# An antibody Fv against a bacterial DUF4326 protein

The binder covers a surface of a bacterial DUF4326 domain-containing protein made of two helical stretches and their neighboring loops. One helix is rich in glutamate and flanked by aromatic residues, while the other offers hydrophobic side chains beside a charged loop. All structures and effects on binding here come from computation, and experiments might contradict them.

Target: MSDLITQPMRIQRKRVKGWRLPANTVCVTRPGPWGNPFGSASEFNEAVECCSELRHVPEWMDFEKGQRILWIIEHMDELKGKNLACYCPPEKRCHADMLLIWSNL

Starting Fv: VH: EVQLLESGGGLVQPGGSLRLSCAASGFDIEDYAMSWVRQAPGKGLEWVSAILPLIGRTYYADSVKGRFTISRDNSKNTLYLQMNSLRAEDTAVYYCAKADSDYYYWGQGTLVTVSS VL: DIQMTQSPSSLSASVGDRVTITCRASQSIYYLLNWYQQKPGKAPKLLIYAARRLQSGVPSRFSGSGSGTDFTLTISSLQPEDFATYYCQQDLSYYRITFGQGTKVEIK

This is the structural model for those sequences.
Amino acid sequence: MSDLITQPMRIQRKRVKGWRLPANTVCVTRPGPWGNPFGSASEFNEAVECCSELRHVPEWMDFEKGQRILWIIEHMDELKGKNLACYCPPEKRCHADMLLIWSNL
Amino acid sequence: EVQLLESGGGLVQPGGSLRLSCAASGFDIEDYAMSWVRQAPGKGLEWVSAILPLIGRTYYADSVKGRFTISRDNSKNTLYLQMNSLRAEDTAVYYCAKADSDYYYWGQGTLVTVSS
Amino acid sequence: DIQMTQSPSSLSASVGDRVTITCRASQSIYYLLNWYQQKPGKAPKLLIYAARRLQSGVPSRFSGSGSGTDFTLTISSLQPEDFATYYCQQDLSYYRITFGQGTKVEIK
């Protein structure tokens, strides 16, 4: 895994006519199943950590958002080896950063 | 546009207490992981503490655990560090930081000097 | 904890020199590494994010490379304003972020 930085990678999805998702790439934007149900990468990462630890939706978490997180955790292997596309500019942290890392452990 | 303004530093005797404040503007602190980072004179940068956005779970470096408490007041958009049982080794410039930002905005920091 | 080890801890160089600073992480941090510049009495200033990306307003003589555990900051032609201390910082752990110990670049 030492030289896999050039693949897989985070790709910025563009809002321009004619832009197409590259091969071997999964879009992780809402409203798709890989979308961040929270507002920030920090919130997403905290939610995944909590749900992974507990293996259920904690009482304090919005149930529908928690079920989305549990689904992501359960299906994360499907992202292995794939690029992840999101709208965020490359300098902004995005939930895709940790999805990329977690899916390729 | 993003600004972080630290305050509350000063001279304090060992065993004393101080509370540091970090006033944030340009973003809502409740939405992000927020951190305190310190730098002793002539030394490197050391992470001190963080608070996470969802339930406000807090984390501390071992060197400050049990003595320092990070908190926030979302209505004032302000991060705090309550420092108790201060020791000479806590002498440093304290910076607050937005932990998962596209930019790091380190205010000018606030100096805490612990000396008898 | 993810430990970050910088090398060298200090170096002396002349204006115009090529300077290389390295940073090693104790485990893979992918591309989630930042480089900061700090001058005495000032807060750290972000130079490089995501291992290779130049922060807005940073001169093109600065560049970053590497991935996984081994990272490099390069100054292609050192300028008088570049004499400073440089830090790497892992950006993988939101709550236990760690910094390299710093590399001081001094006038030869």

H: and L: mark the binder's heavy and light chains, and residues without a prefix belong to the target. Numbering is sequential along each chain. Each variant is compared with the template, the best design up to that point.

## The R93 contact and the flanks

L:D91E ranks worse than the starting template. The CDR-L3 aspartate forms a salt bridge and a backbone hydrogen bond with R93, whereas the glutamate variant has no reliable pose. The charge is unchanged, so side-chain length probably matters.

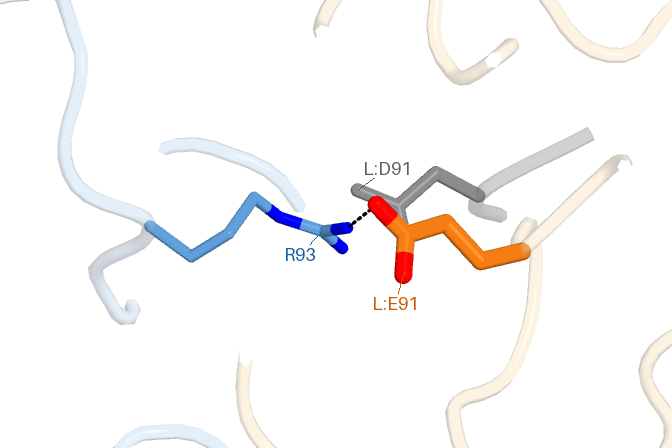
L:D91E beside R93, with the old side chain gray, the new one orange and target residues blue. In every panel, a dashed line is a polar contact in that particular model; the text follows the consensus of the predictions, so the two can differ.

With H:R57E, the modelled interaction gets much weaker. This CDR-H2 arginine only grazes C50, which does not explain the result, and the variant's placement is uncertain. Another negative charge may be unwelcome near the acidic helix.

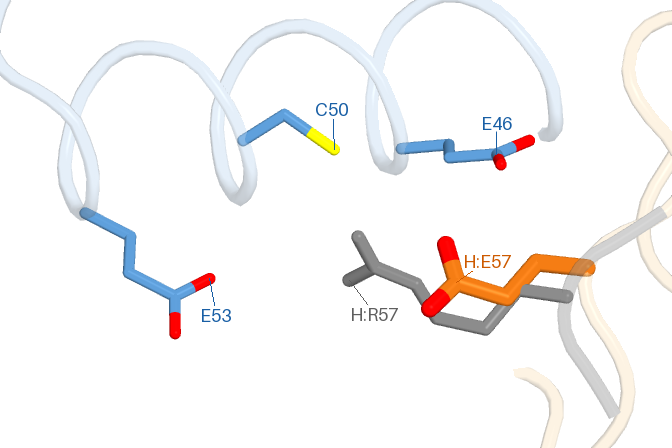
H:R57E near E46, C50 and E53, with the variant overlaid on the earlier pose.

The CDR-L1 swap L:Y31L ranks worse. Tyrosine rests against L100, and with leucine the complex cannot be placed with confidence. Hydrophobicity alone seems not to replace the ring and its hydroxyl.

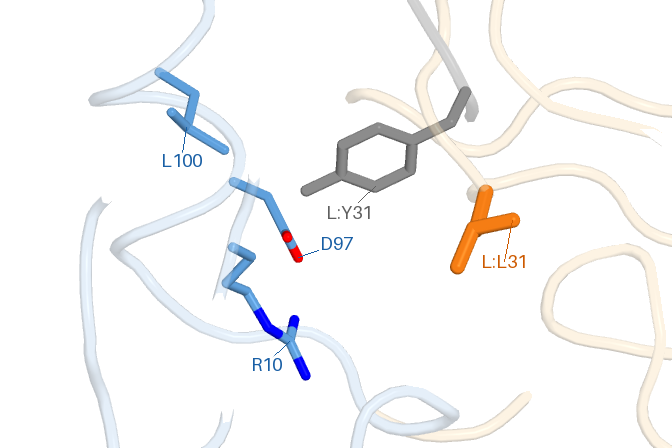
L:Y31L with R10, D97 and L100.

## CDR-H2 and CDR-L1 against the helices

Together, H:P53V, L:L32W and L:Y49S rank far worse. In the template, the proline lies against S42 and E43, the leucine against R93 and I101, and the framework tyrosine against E91. No dependable pose emerges, and the effects on loop rigidity and bulk cannot be separated.

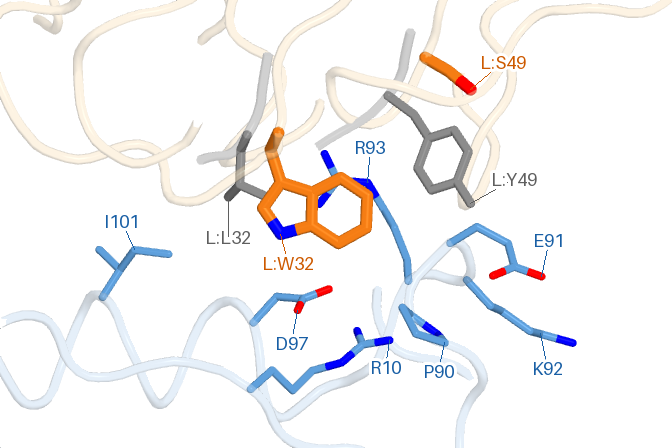
L:L32W and L:Y49S amid the P90–R93 loop, D97 and I101.

H:P53S with H:Y59D also greatly weakens the modelled interaction. H:Y59 has no lasting target contact, and the variant's position is unresolved. Proline may hold CDR-H2 in shape against S42 and E43, but the added acid could equally be responsible.

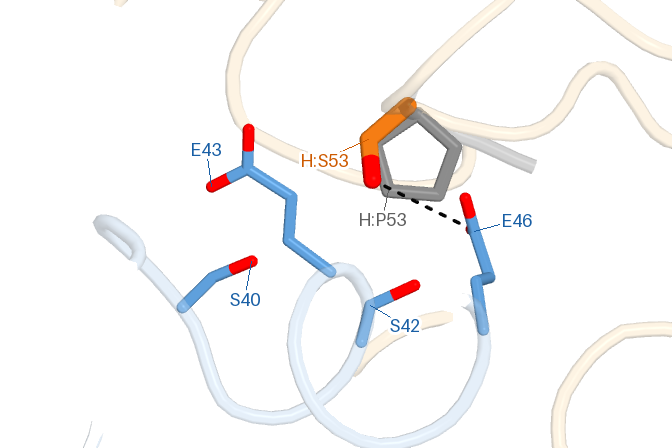
H:P53S beside S40, S42, E43 and E46.

L:Y30R ranks far worse. The tyrosine covers I101, and the arginine variant finds no convincing pose. A flexible, charged side chain is probably a poor partner for this hydrophobic spot.

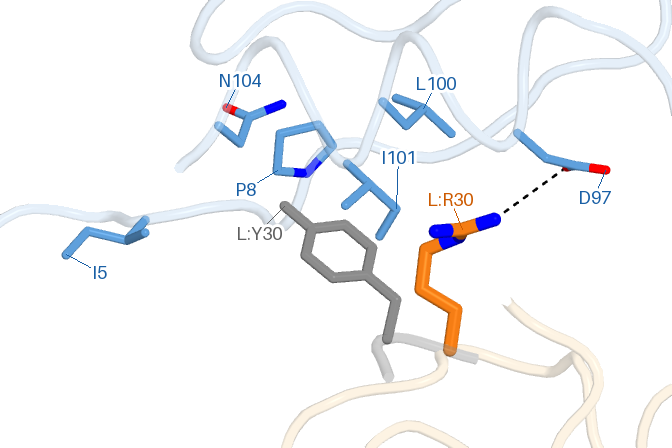
L:Y30R near I101, L100 and surrounding target residues.

Pairing L:Y30K with L:L32R makes the modelled interaction much weaker, again without a trustworthy pose. Both original residues touch I101, and L:L32 also meets R93. Lost hydrophobic packing and repulsion from R93 are both plausible causes.

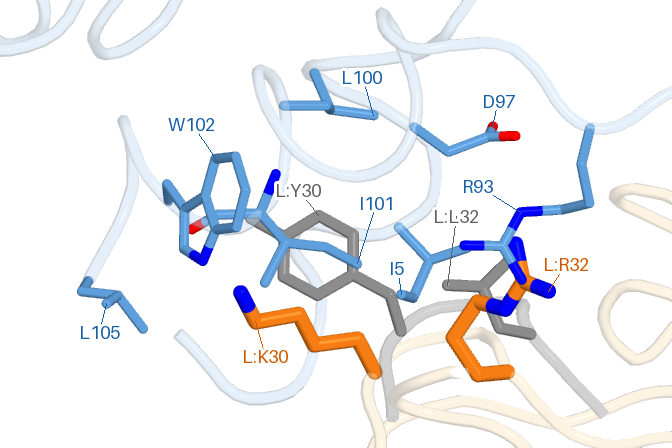
L:Y30K and L:L32R near R93 and I101, with the variant overlaid on the earlier pose.

## Around E46 and S42

H:I55S ranks better and becomes the template. Isoleucine only packs against W60. Serine keeps that contact and adds hydrogen bonds to E46 through both backbone and side chain, so a small donor appears well suited to this carboxylate.

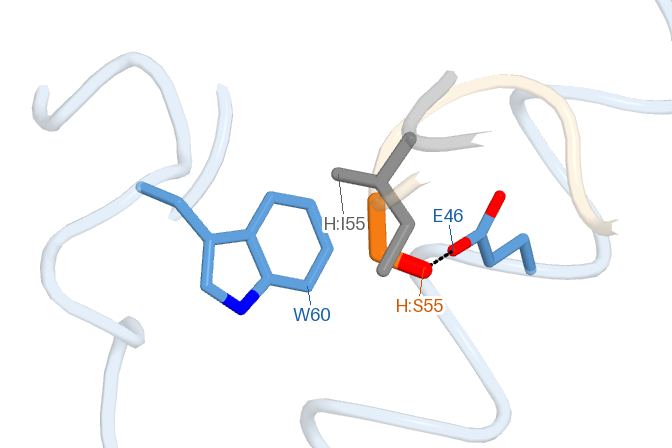
H:I55S with E46 and W60.

Combining H:A33I and L:Y31R weakens the modelled interaction. In CDR-H1, a backbone hydrogen bond to S42 gives way to simple packing. The tyrosine, which touches I101 in this template, becomes an arginine that merely brushes Q7. L:Y94 gains contact with E49, apparently too little to offset these losses.

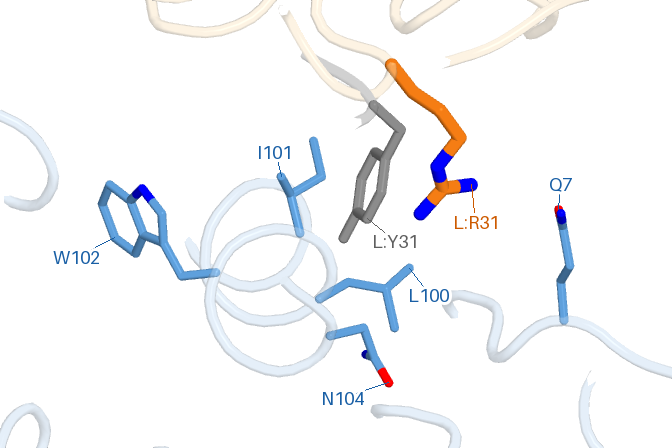
L:Y31R near Q7, L100 and I101.

A variant carrying H:S55G, L:R52S and L:Y94S ranks far worse. Glycine loses both hydrogen bonds to E46 and hardly reaches W60. At L:94, packing on N45 is replaced by a faint touch on S42, while L:52 has no steady contact either way. Shrinking two contact residues probably accounts for the drop.

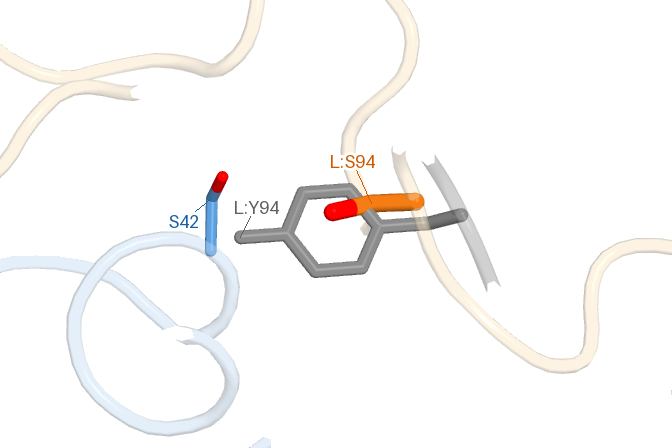
L:Y94S beside S42, with the old binder overlaid on the new pose.

L:R53Y plus L:Y94M strengthens the modelled interaction, and both swaps are kept. Methionine extends the N45 contact to A41, S42 and R93, suggesting that a flexible chain fits between helix and loop. Elsewhere, L:Y31 gains packing on D97, L:L32 on R93 and L:Y49 on P90. L:53 has no persistent contact before or after, though an indirect contribution remains possible.

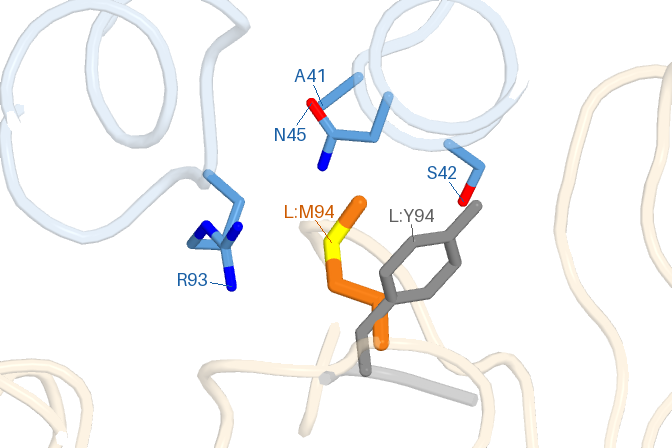
L:Y94M among A41, S42, N45 and R93, with the old binder overlaid on the new pose.

## The E91–R93 loop and nearby acids

L:L32F leaves the ranking about level, so the template stays. Phenylalanine keeps R93 and trades I101 for D97 and M98, while L:L92 gains a backbone hydrogen bond to R93. However, L:Y31 loses L100 and L:Y49 loses P90, so gains and losses may cancel.

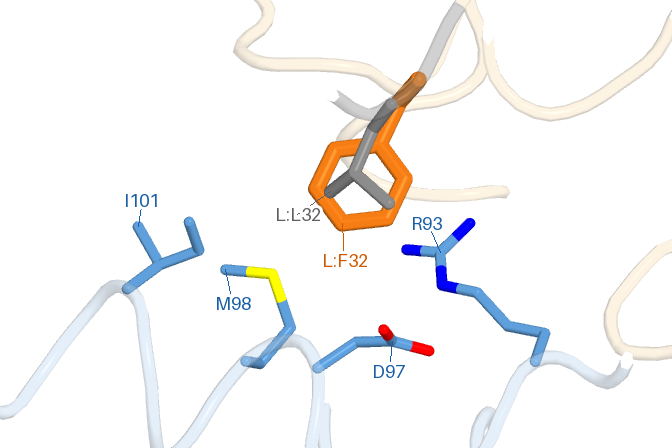
L:L32F with R93, D97, M98 and I101.

H:D31S with L:R96I ranks better, and the pair carries forward. Serine preserves the backbone hydrogen bond to S40 while removing a negative charge close to E43, a likely benefit. L:D91 also gains packing on R93. Neither residue at L:96 holds a target contact, and that swap's share is unknown.

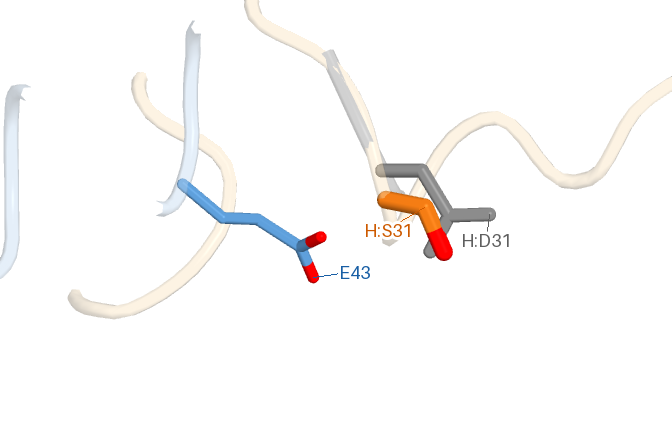
H:D31S next to E43.

With H:S101D, H:D102S and L:L32F, the modelled interaction gets stronger, giving a new template. The CDR-H3 acid moves by one position: H:D101 forms a salt bridge with K92 where serine only skimmed R93, and H:S102 replaces a like-charge approach to E91 with a hydrogen bond to its backbone.

L:F32 adds M98 to the leucine's contacts. H:D100 and L:L92 gain backbone hydrogen bonds with R93, although L:Y31 loses packing on L100 and L:D91 on R93. Since L:L32F alone was neutral in an earlier template, the CDR-H3 pair is the likelier source of the gain.

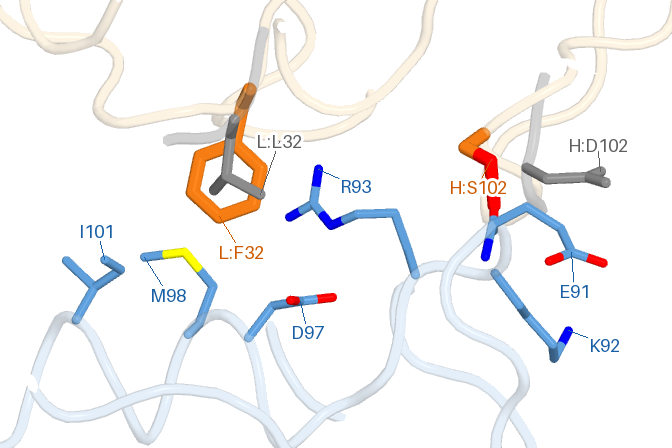
L:L32F and H:D102S with E91, K92, R93, D97, M98 and I101.

## The helix face from A41 to E49

H:A99D together with L:Y95V ranks far worse. Aspartate turns a slight touch on S42 into a hydrogen bond, but H:A33 loses its bond to S42 and H:D100 its bonds to the A41 and S42 backbone. Valine gives up the tyrosine's marginal contact with E49. The new bond may come at the cost of an established network.

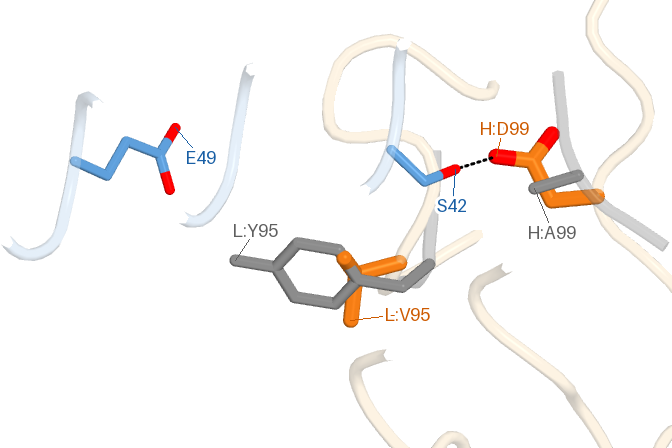
H:A99D and L:Y95V with S42 and E49.

For H:L54I with L:Y95F, the modelled interaction is weaker. Isoleucine retains F38, E43, E46 and W60 but misses A47, perhaps because it branches closer to the backbone. Phenylalanine packs on N45 and E46 instead of grazing E49, and L:Y31 loses D97. Either swap could be responsible.

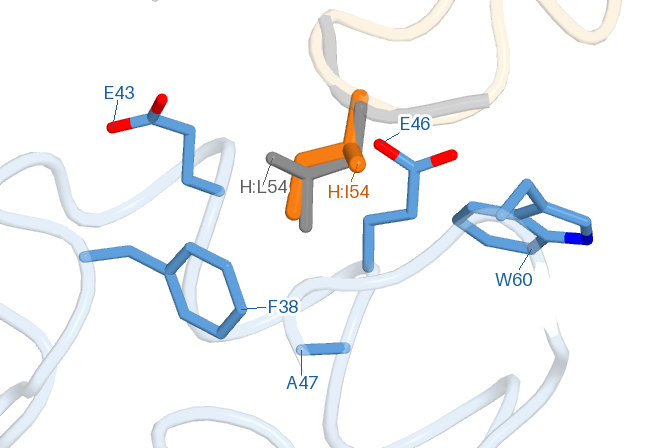
H:L54I among F38, E43, E46, A47 and W60.

H:Y32F, H:S55R and L:D91N together rank far worse. Phenylalanine still packs on S40. Arginine keeps W60 and the backbone bond to E46 but loses serine's side-chain bond, and it forms no salt bridge. Asparagine keeps the backbone bond to R93 without the charge pairing, and L:Y31 loses D97. The two missing polar interactions are the likeliest causes.

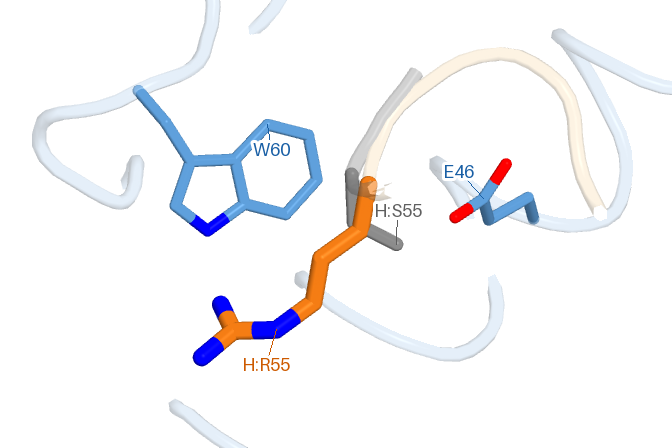
H:S55R beside E46 and W60.

## The interface as a whole

The best design carries H:D31S, H:I55S, H:S101D, H:D102S, L:L32F, L:R53Y, L:Y94M and L:R96I. It ranks far better than the start, and its interface is predicted with confidence.

Final Fv: VH: EVQLLESGGGLVQPGGSLRLSCAASGFDIESYAMSWVRQAPGKGLEWVSAILPLSGRTYYADSVKGRFTISRDNSKNTLYLQMNSLRAEDTAVYYCAKADDSYYYWGQGTLVTVSS VL: DIQMTQSPSSLSASVGDRVTITCRASQSIYYFLNWYQQKPGKAPKLLIYAARYLQSGVPSRFSGSGSGTDFTLTISSLQPEDFATYYCQQDLSMYIITFGQGTKVEIK

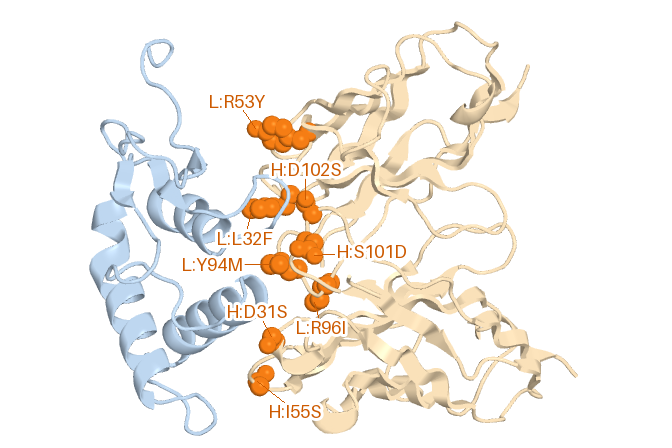
The final complex, with the target pale blue, the binder pale orange and changed side chains as orange spheres.

Along the acidic helix, the predictions favor leucine at H:54 between F38, A47 and W60, with proline before it and serine at H:55 to bond to E46. Alanine at H:33 and H:99 accompanies an intact hydrogen-bond network around S42 and H:D100.

At the charged loop, they favor aspartates at L:91 and H:101, paired with R93 and K92, and a flexible methionine at L:94. Neutral serines suit H:31 and H:102, which face E43 and E91. The helix bearing D97 and I101 is best covered by tyrosines at L:30 and L:31, with leucine or phenylalanine at L:32.

The predictions argue against positive charges at L:30–32, an acid at H:57, a longer acid at L:91, and stripping back the side chains at H:55 and L:94. Preferences drawn from combined swaps are less certain than those from single ones.